## Starting design

The starting nanobody (VHH): EVQVVESGGGLVQPGGSLRLSCAASGFSSSVILLTMGWYRQAPGNQHERVAIIQQDGRTFYPDSVKGRFTISRDNAKNTGYLQMNSLKSEDTAVYYCAALFLSDGLARYWGQGTQVTVSS

Its target, an IS110 family transposase from Gammaproteobacteria (possibly a single domain): MSPVVGIDVAKRSFDLAIDLANSKYRTKAKLPNDPKGFQILQTWLQTHAQADSWIVMEATGTYHEALAEFVYGLGYRVCVLNRRRWRCMHAAS

Computed backbone of the complex, before any changes:
């Protein structure tokens, strides 16, 4: 029903993809993995994702942690794949 | 100094209502107040996110409260509200307001919590 957003996270950047209906996709690449890229991501999510969209990414050392906390804090549902197991985020503190 | 202060908790019977308030202050105009939200924790449980409202008014709720809780926001006062209706015993928890900021880092500030008790 709601589209899933995939995020491919590296040390200094991340790439976005969303699979829209009817074989349509939107992507955005090489966003900086810092607050400037996070603001761009927020605007992109507001344009393409829905309030109940899932955001998924693979664990990449610690590089994904700030980004995962950011999108979770925005209100989206977030799951991280770690060693073939999904872990979906809950309030941390 | 950033302050987040919640109010409006109390004791209520099942089926009743409460309205919580959250005021955020003490931040500079150079930071972005992205969201205001409500989290809750009952003894023995992890924190649960129960409502988020973004600056543009988009809202997020888990299924456990959807349709019963309504978050709103007064951007001029940097104040958020949680209207809780049709309260159930499982809603008993300490409710925390959180404000999420983005500047040169991500920061989330919590209030001290307000107790909500739903009991006959």
């Amino acid at each position: 029903m709601s589209p899933v957003v995939g995020i491919d996270v590296a040390k200094r950047s991340f790439d976005l993809a969303i699979d829209l209906a009817n074989s349509k996709y939107r992507t955005k690449a090489k966003l900086p993995n810092d607050p400037k890229g996070f603001q761009i991501l927020q605007t992109w999510l507001q344009t393409h994702a829905q309030a109940d969209s899932w955001i998924v990414m693979e664990a990449t050392g610690t590089y994904h942690e700030a980004l995962a906390e950011f999108v979770y804090g925005l209100g989206y549902r977030v799951c991280v794949l770690n060693r073939r197991r999904w872990r979906c985020m809950h309030a941390a503190s | 100094e950033v302050q987040v202060v919640e109010s409006g908790g109390g004791l209520v019977q099942p089926g009743g209502s409460l309205r919580l308030s959250c005021a955020a202050s003490g931040f500079s105009s150079s930071v972005i107040l992205l969201t205001m939200g409500w989290y809750r924790q009952a003894p023995g449980n992890q924190h649960e996110r129960v409502a988020i409202i973004q600056q543009d008014g988009r809202t997020f709720y888990p299924d456990s409260v959807k349709g019963r809780f309504t978050i709103s926001r007064d951007n001029a006062k940097n104040t958020g509200y949680l209207q809780m209706n049709s309260l159930k015993s499982e809603d008993t928890a300490v409710y925390y307001c959180a404000a999420l900021f983005l500047s040169d880092g991500l920061a989330r500030y919590w209030g001290q919590g307000t107790q909500v008790t739903v009991s006959s």

All structures and effects on binding here were computed, not measured in a laboratory. Numbering is sequential along each chain, with no antibody scheme applied.

The binder's CDR2 lay across the target's Gln46 and two nearby loops, with Gln54, Asp56 and Arg58 making hydrogen bonds and Ile52 and Phe60 adding nonpolar contact. Framework Arg49 bonded to the backbone of target Tyr72, Gly75 and Tyr76. CDR1 and CDR3 rested on the helices carrying target Gln39 and Phe70, and binder Arg108 formed a salt bridge with target Glu69. Each candidate was built on the best design so far.

## Candidate 1

Threonine in place of Arg58 was predicted to be harmful. This CDR2 arginine had hydrogen-bonded to target Tyr76 and the backbone of target Gln46 and Ala49. Threonine was probably too short to span them, and no reliable pose emerged.

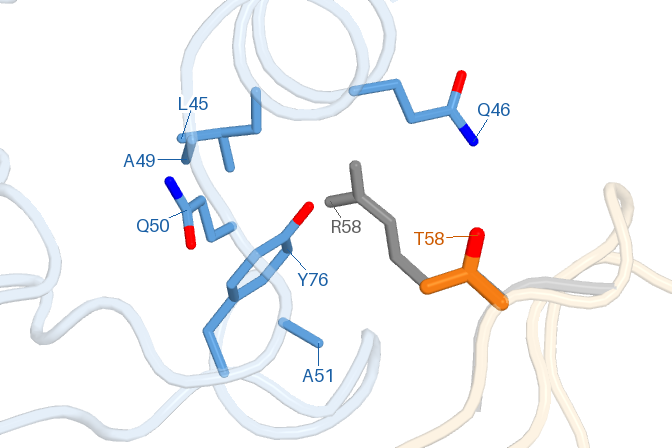
Threonine (new, orange) in place of Arg58 (old, gray), overlaid on the earlier pose near target Gln46, Ala49 and Tyr76 (blue). Dashes in these pictures mark polar contacts in a single prediction; the text follows the consensus of the predictions, so the two can differ.

## Candidate 2

With asparagine in place of Gln54 and leucine in place of Arg108, the binder was predicted to bind worse. The first swap shortened a side chain that bonded to target Gln46 and Leu74, and the second removed the charge facing target Glu69. The pose was uncertain, and either could have been responsible.

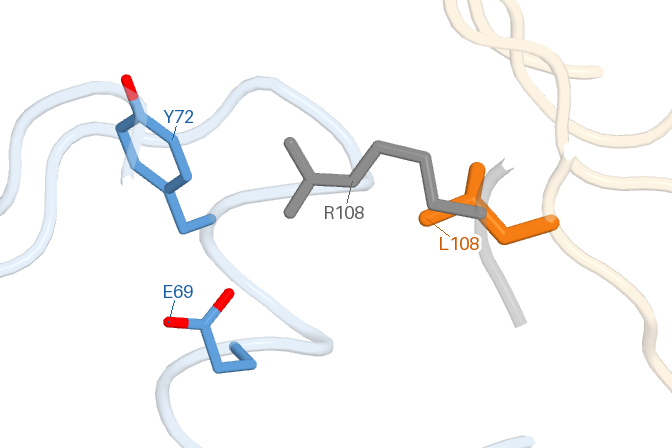
Leucine in place of Arg108, overlaid on the earlier pose near target Glu69 and Tyr72.

## Candidate 3

Arginine in place of Leu34 and serine in place of Asp56 were together predicted to be harmful. CDR1's Leu34 had rested against target Phe70 and Leu74, an oily patch unlikely to welcome a charge. Serine may also have fallen short of target Gln46, though no dependable pose showed this.

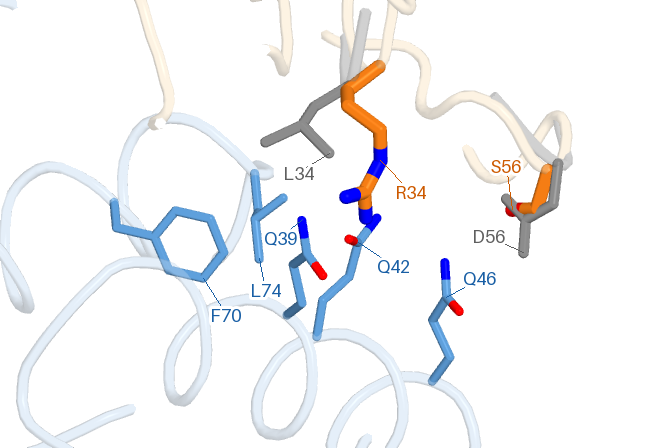
Arginine in place of Leu34 and serine in place of Asp56, overlaid on the earlier pose near target Gln46, Phe70 and Leu74.

## Candidate 4

Phenylalanine in place of Gln54 made predicted binding worse. The ring could not reproduce glutamine's hydrogen bonds to target Gln46 and the Leu74 backbone, which may explain why the binder's placement became unclear.

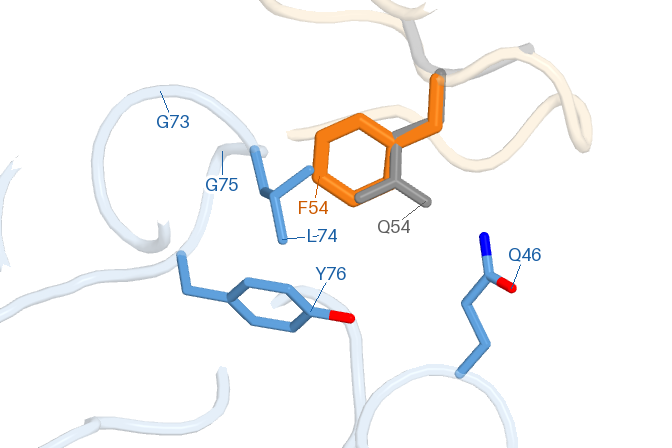
Phenylalanine in place of Gln54, overlaid on the earlier pose near target Gln46 and Leu74.

## Candidate 5

Tryptophan in place of Phe60, with histidine in place of Arg108, was predicted to be harmful, so the starting design stayed. Tryptophan may have crowded phenylalanine's seat on target Ala51, Gly75 and Tyr76, or the mostly neutral histidine may have lost the salt bridge. The pose was too doubtful to tell.

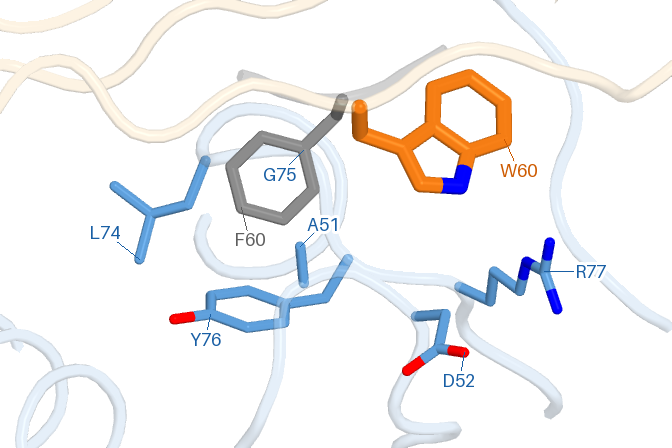
Tryptophan in place of Phe60, overlaid on the earlier pose near target Ala51, Gly75 and Tyr76.

## Candidate 6

With asparagine in place of Asp56, the candidate was predicted to bind far better and became the best design so far. Both side chains hydrogen-bonded to target Gln46, so the contacts did not explain the gain. Possibly a neutral amide was easier to withdraw from water than a charged carboxylate.

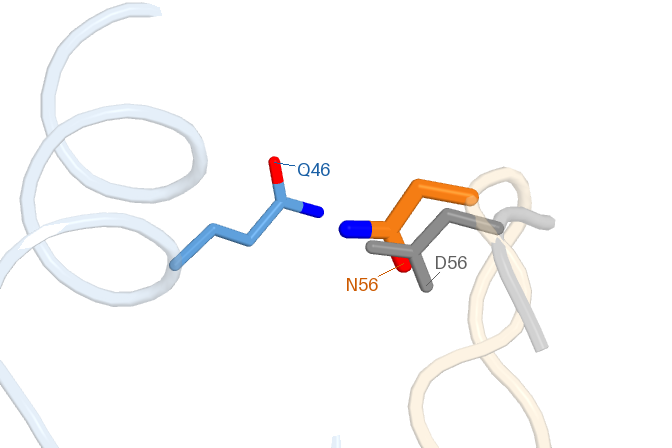
Asparagine in place of Asp56, beside target Gln46.

## Candidate 7

Phenylalanine in place of Ile52 was predicted to be very harmful. Isoleucine had sat against target Gly75, where the absence of a side chain allows close approach. A bulky ring probably did not fit, and no convincing pose remained.

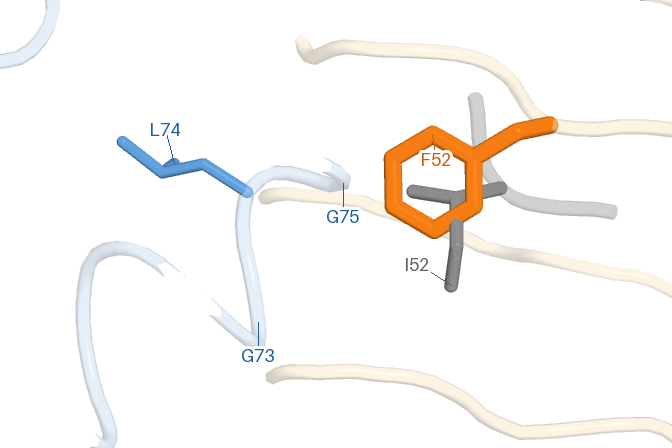
Phenylalanine in place of Ile52, near target Gly73, Leu74 and Gly75.

## Candidate 8

Asparagine in place of Gln55 and tyrosine in place of Leu102 were jointly predicted to be helpful, and both were carried forward. Gln55 had lacked a steady partner, whereas Asn55 hydrogen-bonded to target Gln42 and Gln46. In CDR3, Tyr102 kept leucine's contacts with target Pro35 and Gln39.

Elsewhere, binder Leu100 moved from target Gly73 to Phe70, binder Leu106 gained target Pro35 and Phe38, and binder Thr35 lost its bond to the target's Gly73 backbone. Neither swap could be credited alone.

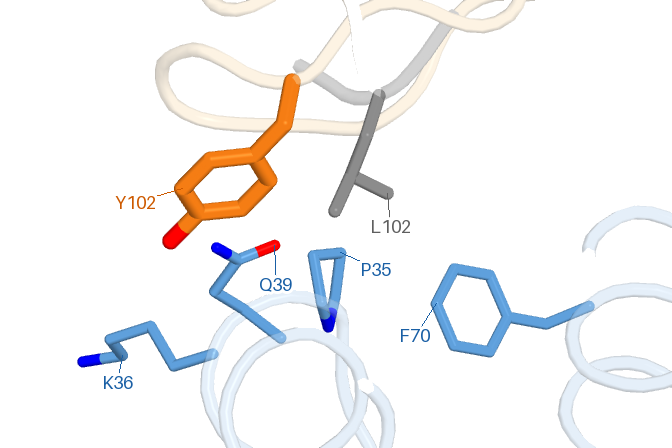
Tyrosine in place of Leu102, near target Pro35 and Gln39.

## Candidate 9

Phenylalanine in place of Leu100 was predicted to be harmful. The ring kept contact with target Phe70 and also reached Gly73, but binder Leu106 lost target Pro35. The extra bulk may have disturbed how CDR3 lay.

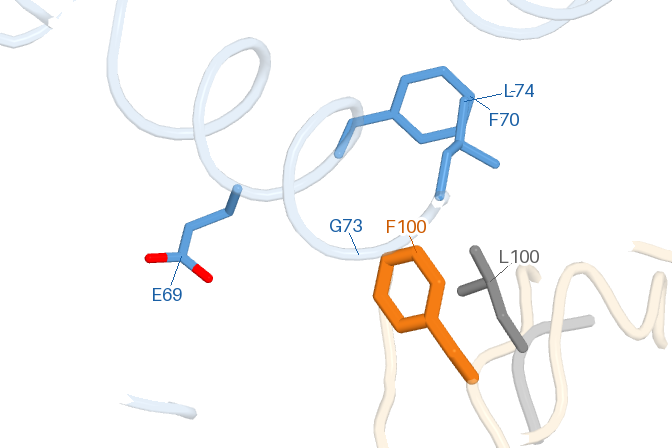
Phenylalanine in place of Leu100, near target Phe70 and Gly73.

## Candidate 10

Carrying isoleucine in place of Thr35 and tryptophan in place of Tyr102, this candidate was predicted to bind far worse. The threonine had touched target Leu74, and the tyrosine target Pro35 and Gln39. Either larger replacement could have caused crowding, but the pose was unresolved.

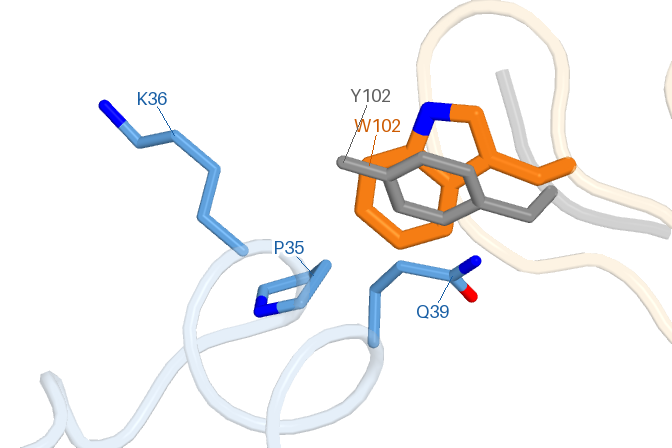
Tryptophan in place of Tyr102, overlaid on the earlier pose near target Pro35 and Gln39.

## Candidate 11

Arginine in place of Leu34, now alone, was predicted to be very harmful. Leucine had leaned on target Phe70, and with arginine the binder had no clear placement. Burying a charge at this nonpolar contact was the likely cost.

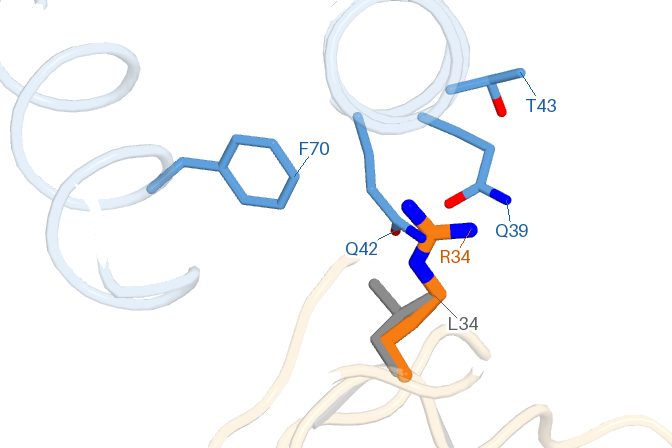
Arginine in place of Leu34, overlaid on the earlier pose near target Gln42 and Phe70.

## Candidate 12

Glycine in place of Asn56 plus leucine in place of Phe60 gave far worse predicted binding. The pair removed an amide bonded to target Gln46 and a ring covering target Ala51, Gly75 and Tyr76. Either loss might have left the pose unsettled.

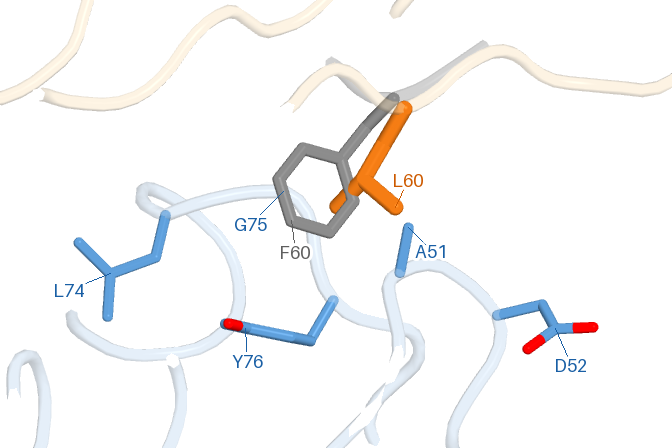
Leucine in place of Phe60, overlaid on the earlier pose near target Ala51, Gly75 and Tyr76.

## Candidate 13

Valine in place of Gln54 was predicted to be very harmful and yielded no trustworthy pose. Like phenylalanine, its side chain could not hydrogen-bond to target Gln46 or Leu74. Losses with both small and large nonpolar residues suggested that the polar tip mattered.

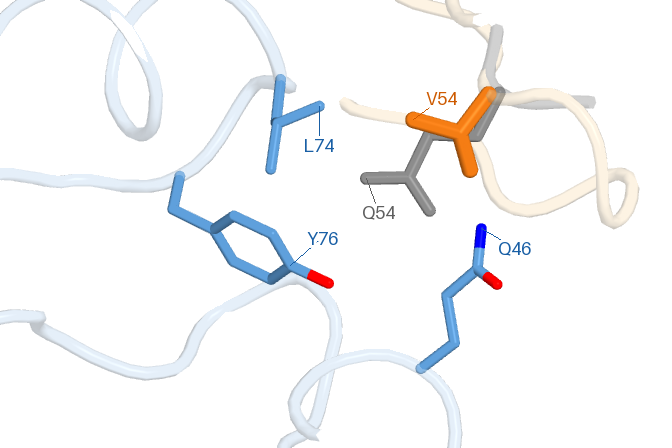
Valine in place of Gln54, overlaid on the earlier pose near target Gln46, Leu74 and Tyr76.

## Candidate 14

With lysine in place of both Arg58 and Phe60, the binder was predicted to bind far worse. Arginine had by then bonded to the backbone of target Leu45, Gln46 and Ala49, a network that lysine's single amine would struggle to match. Losing the ring against target Tyr76 may also have hurt; the new contacts were uncertain.

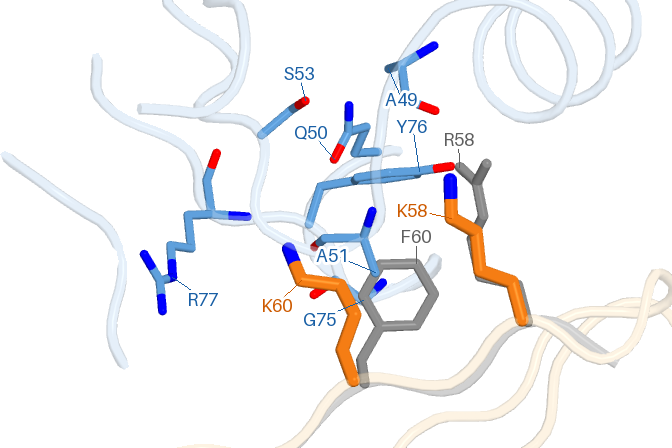
Lysine in place of Arg58 and Phe60, overlaid on the earlier pose near target Ala49, Ala51 and Tyr76.

## Candidate 15

Glutamine in place of Arg58 and valine in place of Arg108 were predicted to be very harmful together, leaving no credible pose. Arg108 had only grazed the target by this stage, while Arg58 held its backbone. Glutamine's shorter reach was a plausible cause, but the swaps were not separated.

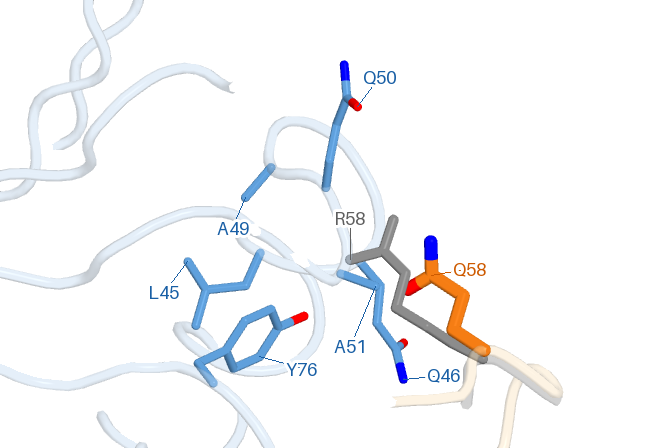
Glutamine in place of Arg58, overlaid on the earlier pose near target Leu45, Gln46 and Ala49.

## Candidate 16

Tyrosine in place of Asn55 made predicted binding far worse. The compact amide had bridged target Gln42 and Gln46. A long aromatic side chain probably could not match that geometry, and the binder could not be placed reliably.

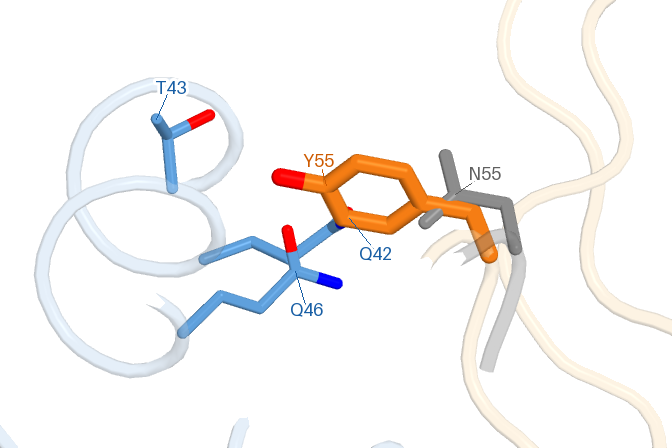
Tyrosine in place of Asn55, overlaid on the earlier pose near target Gln42 and Gln46.

## Candidate 17

Glycine in place of Ser103 was predicted to be helpful and was kept. Neither residue touched the target consistently, so contacts offered no explanation. Glycine may have eased a turn in CDR3.

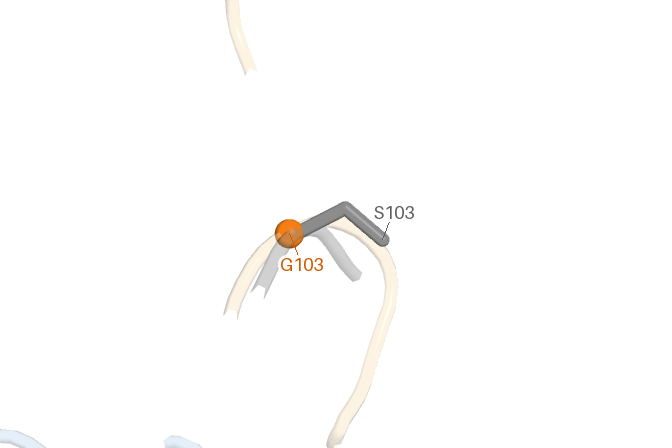
Glycine in place of Ser103, with no target residue close enough to draw.

## Candidate 18

Asparagine in place of Arg108 was predicted to be very harmful, and the pose became doubtful. Arginine had merely brushed target Gly73, Ala92 and Ser93, too little to explain the loss. Its charge, or support for CDR3's shape, may have mattered.

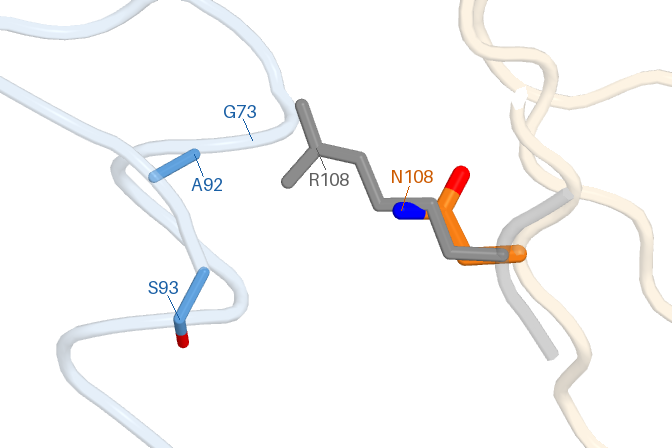
Asparagine in place of Arg108, overlaid on the earlier pose near target Gly73, Ala92 and Ser93.

## Final design

Candidate 17 was the best overall: EVQVVESGGGLVQPGGSLRLSCAASGFSSSVILLTMGWYRQAPGNQHERVAIIQNNGRTFYPDSVKGRFTISRDNAKNTGYLQMNSLKSEDTAVYYCAALFYGDGLARYWGQGTQVTVSS

It carried asparagine in place of both Gln55 and Asp56, tyrosine in place of Leu102 and glycine in place of Ser103. It was predicted to bind far better than the start, with moderate confidence in the interface.

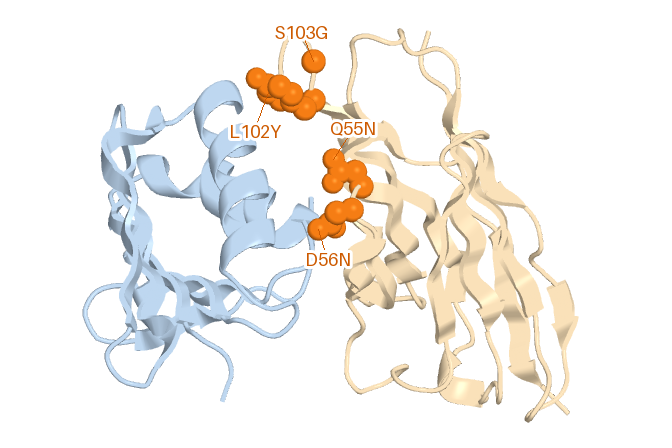
The final complex, with the target pale blue, the binder pale orange and side chains that differ from the start as orange spheres.

## What the predictions favored

The predictions favored neutral amides around target Gln46, supplied by binder Gln54, Asn55 and Asn56, with Arg58 reaching the target's backbone. Binder Ile52 and Phe60 covered the target's Gly75 loop, although Phe60 was never changed alone. Framework Arg49 bonded to that loop too, but went untested.

Against the target's helices, the favored binder had leucines at 34, 100 and 106 on target Phe70, and Tyr102 on target Pro35 and Gln39. Binder Gly103 and Arg108 were preferred despite little or no direct contact.

The predictions argued against a charge at binder position 34 or 56, aromatic bulk at 52, 55 or 100, nonpolar residues at 54, and shorter replacements for Arg58 or Arg108.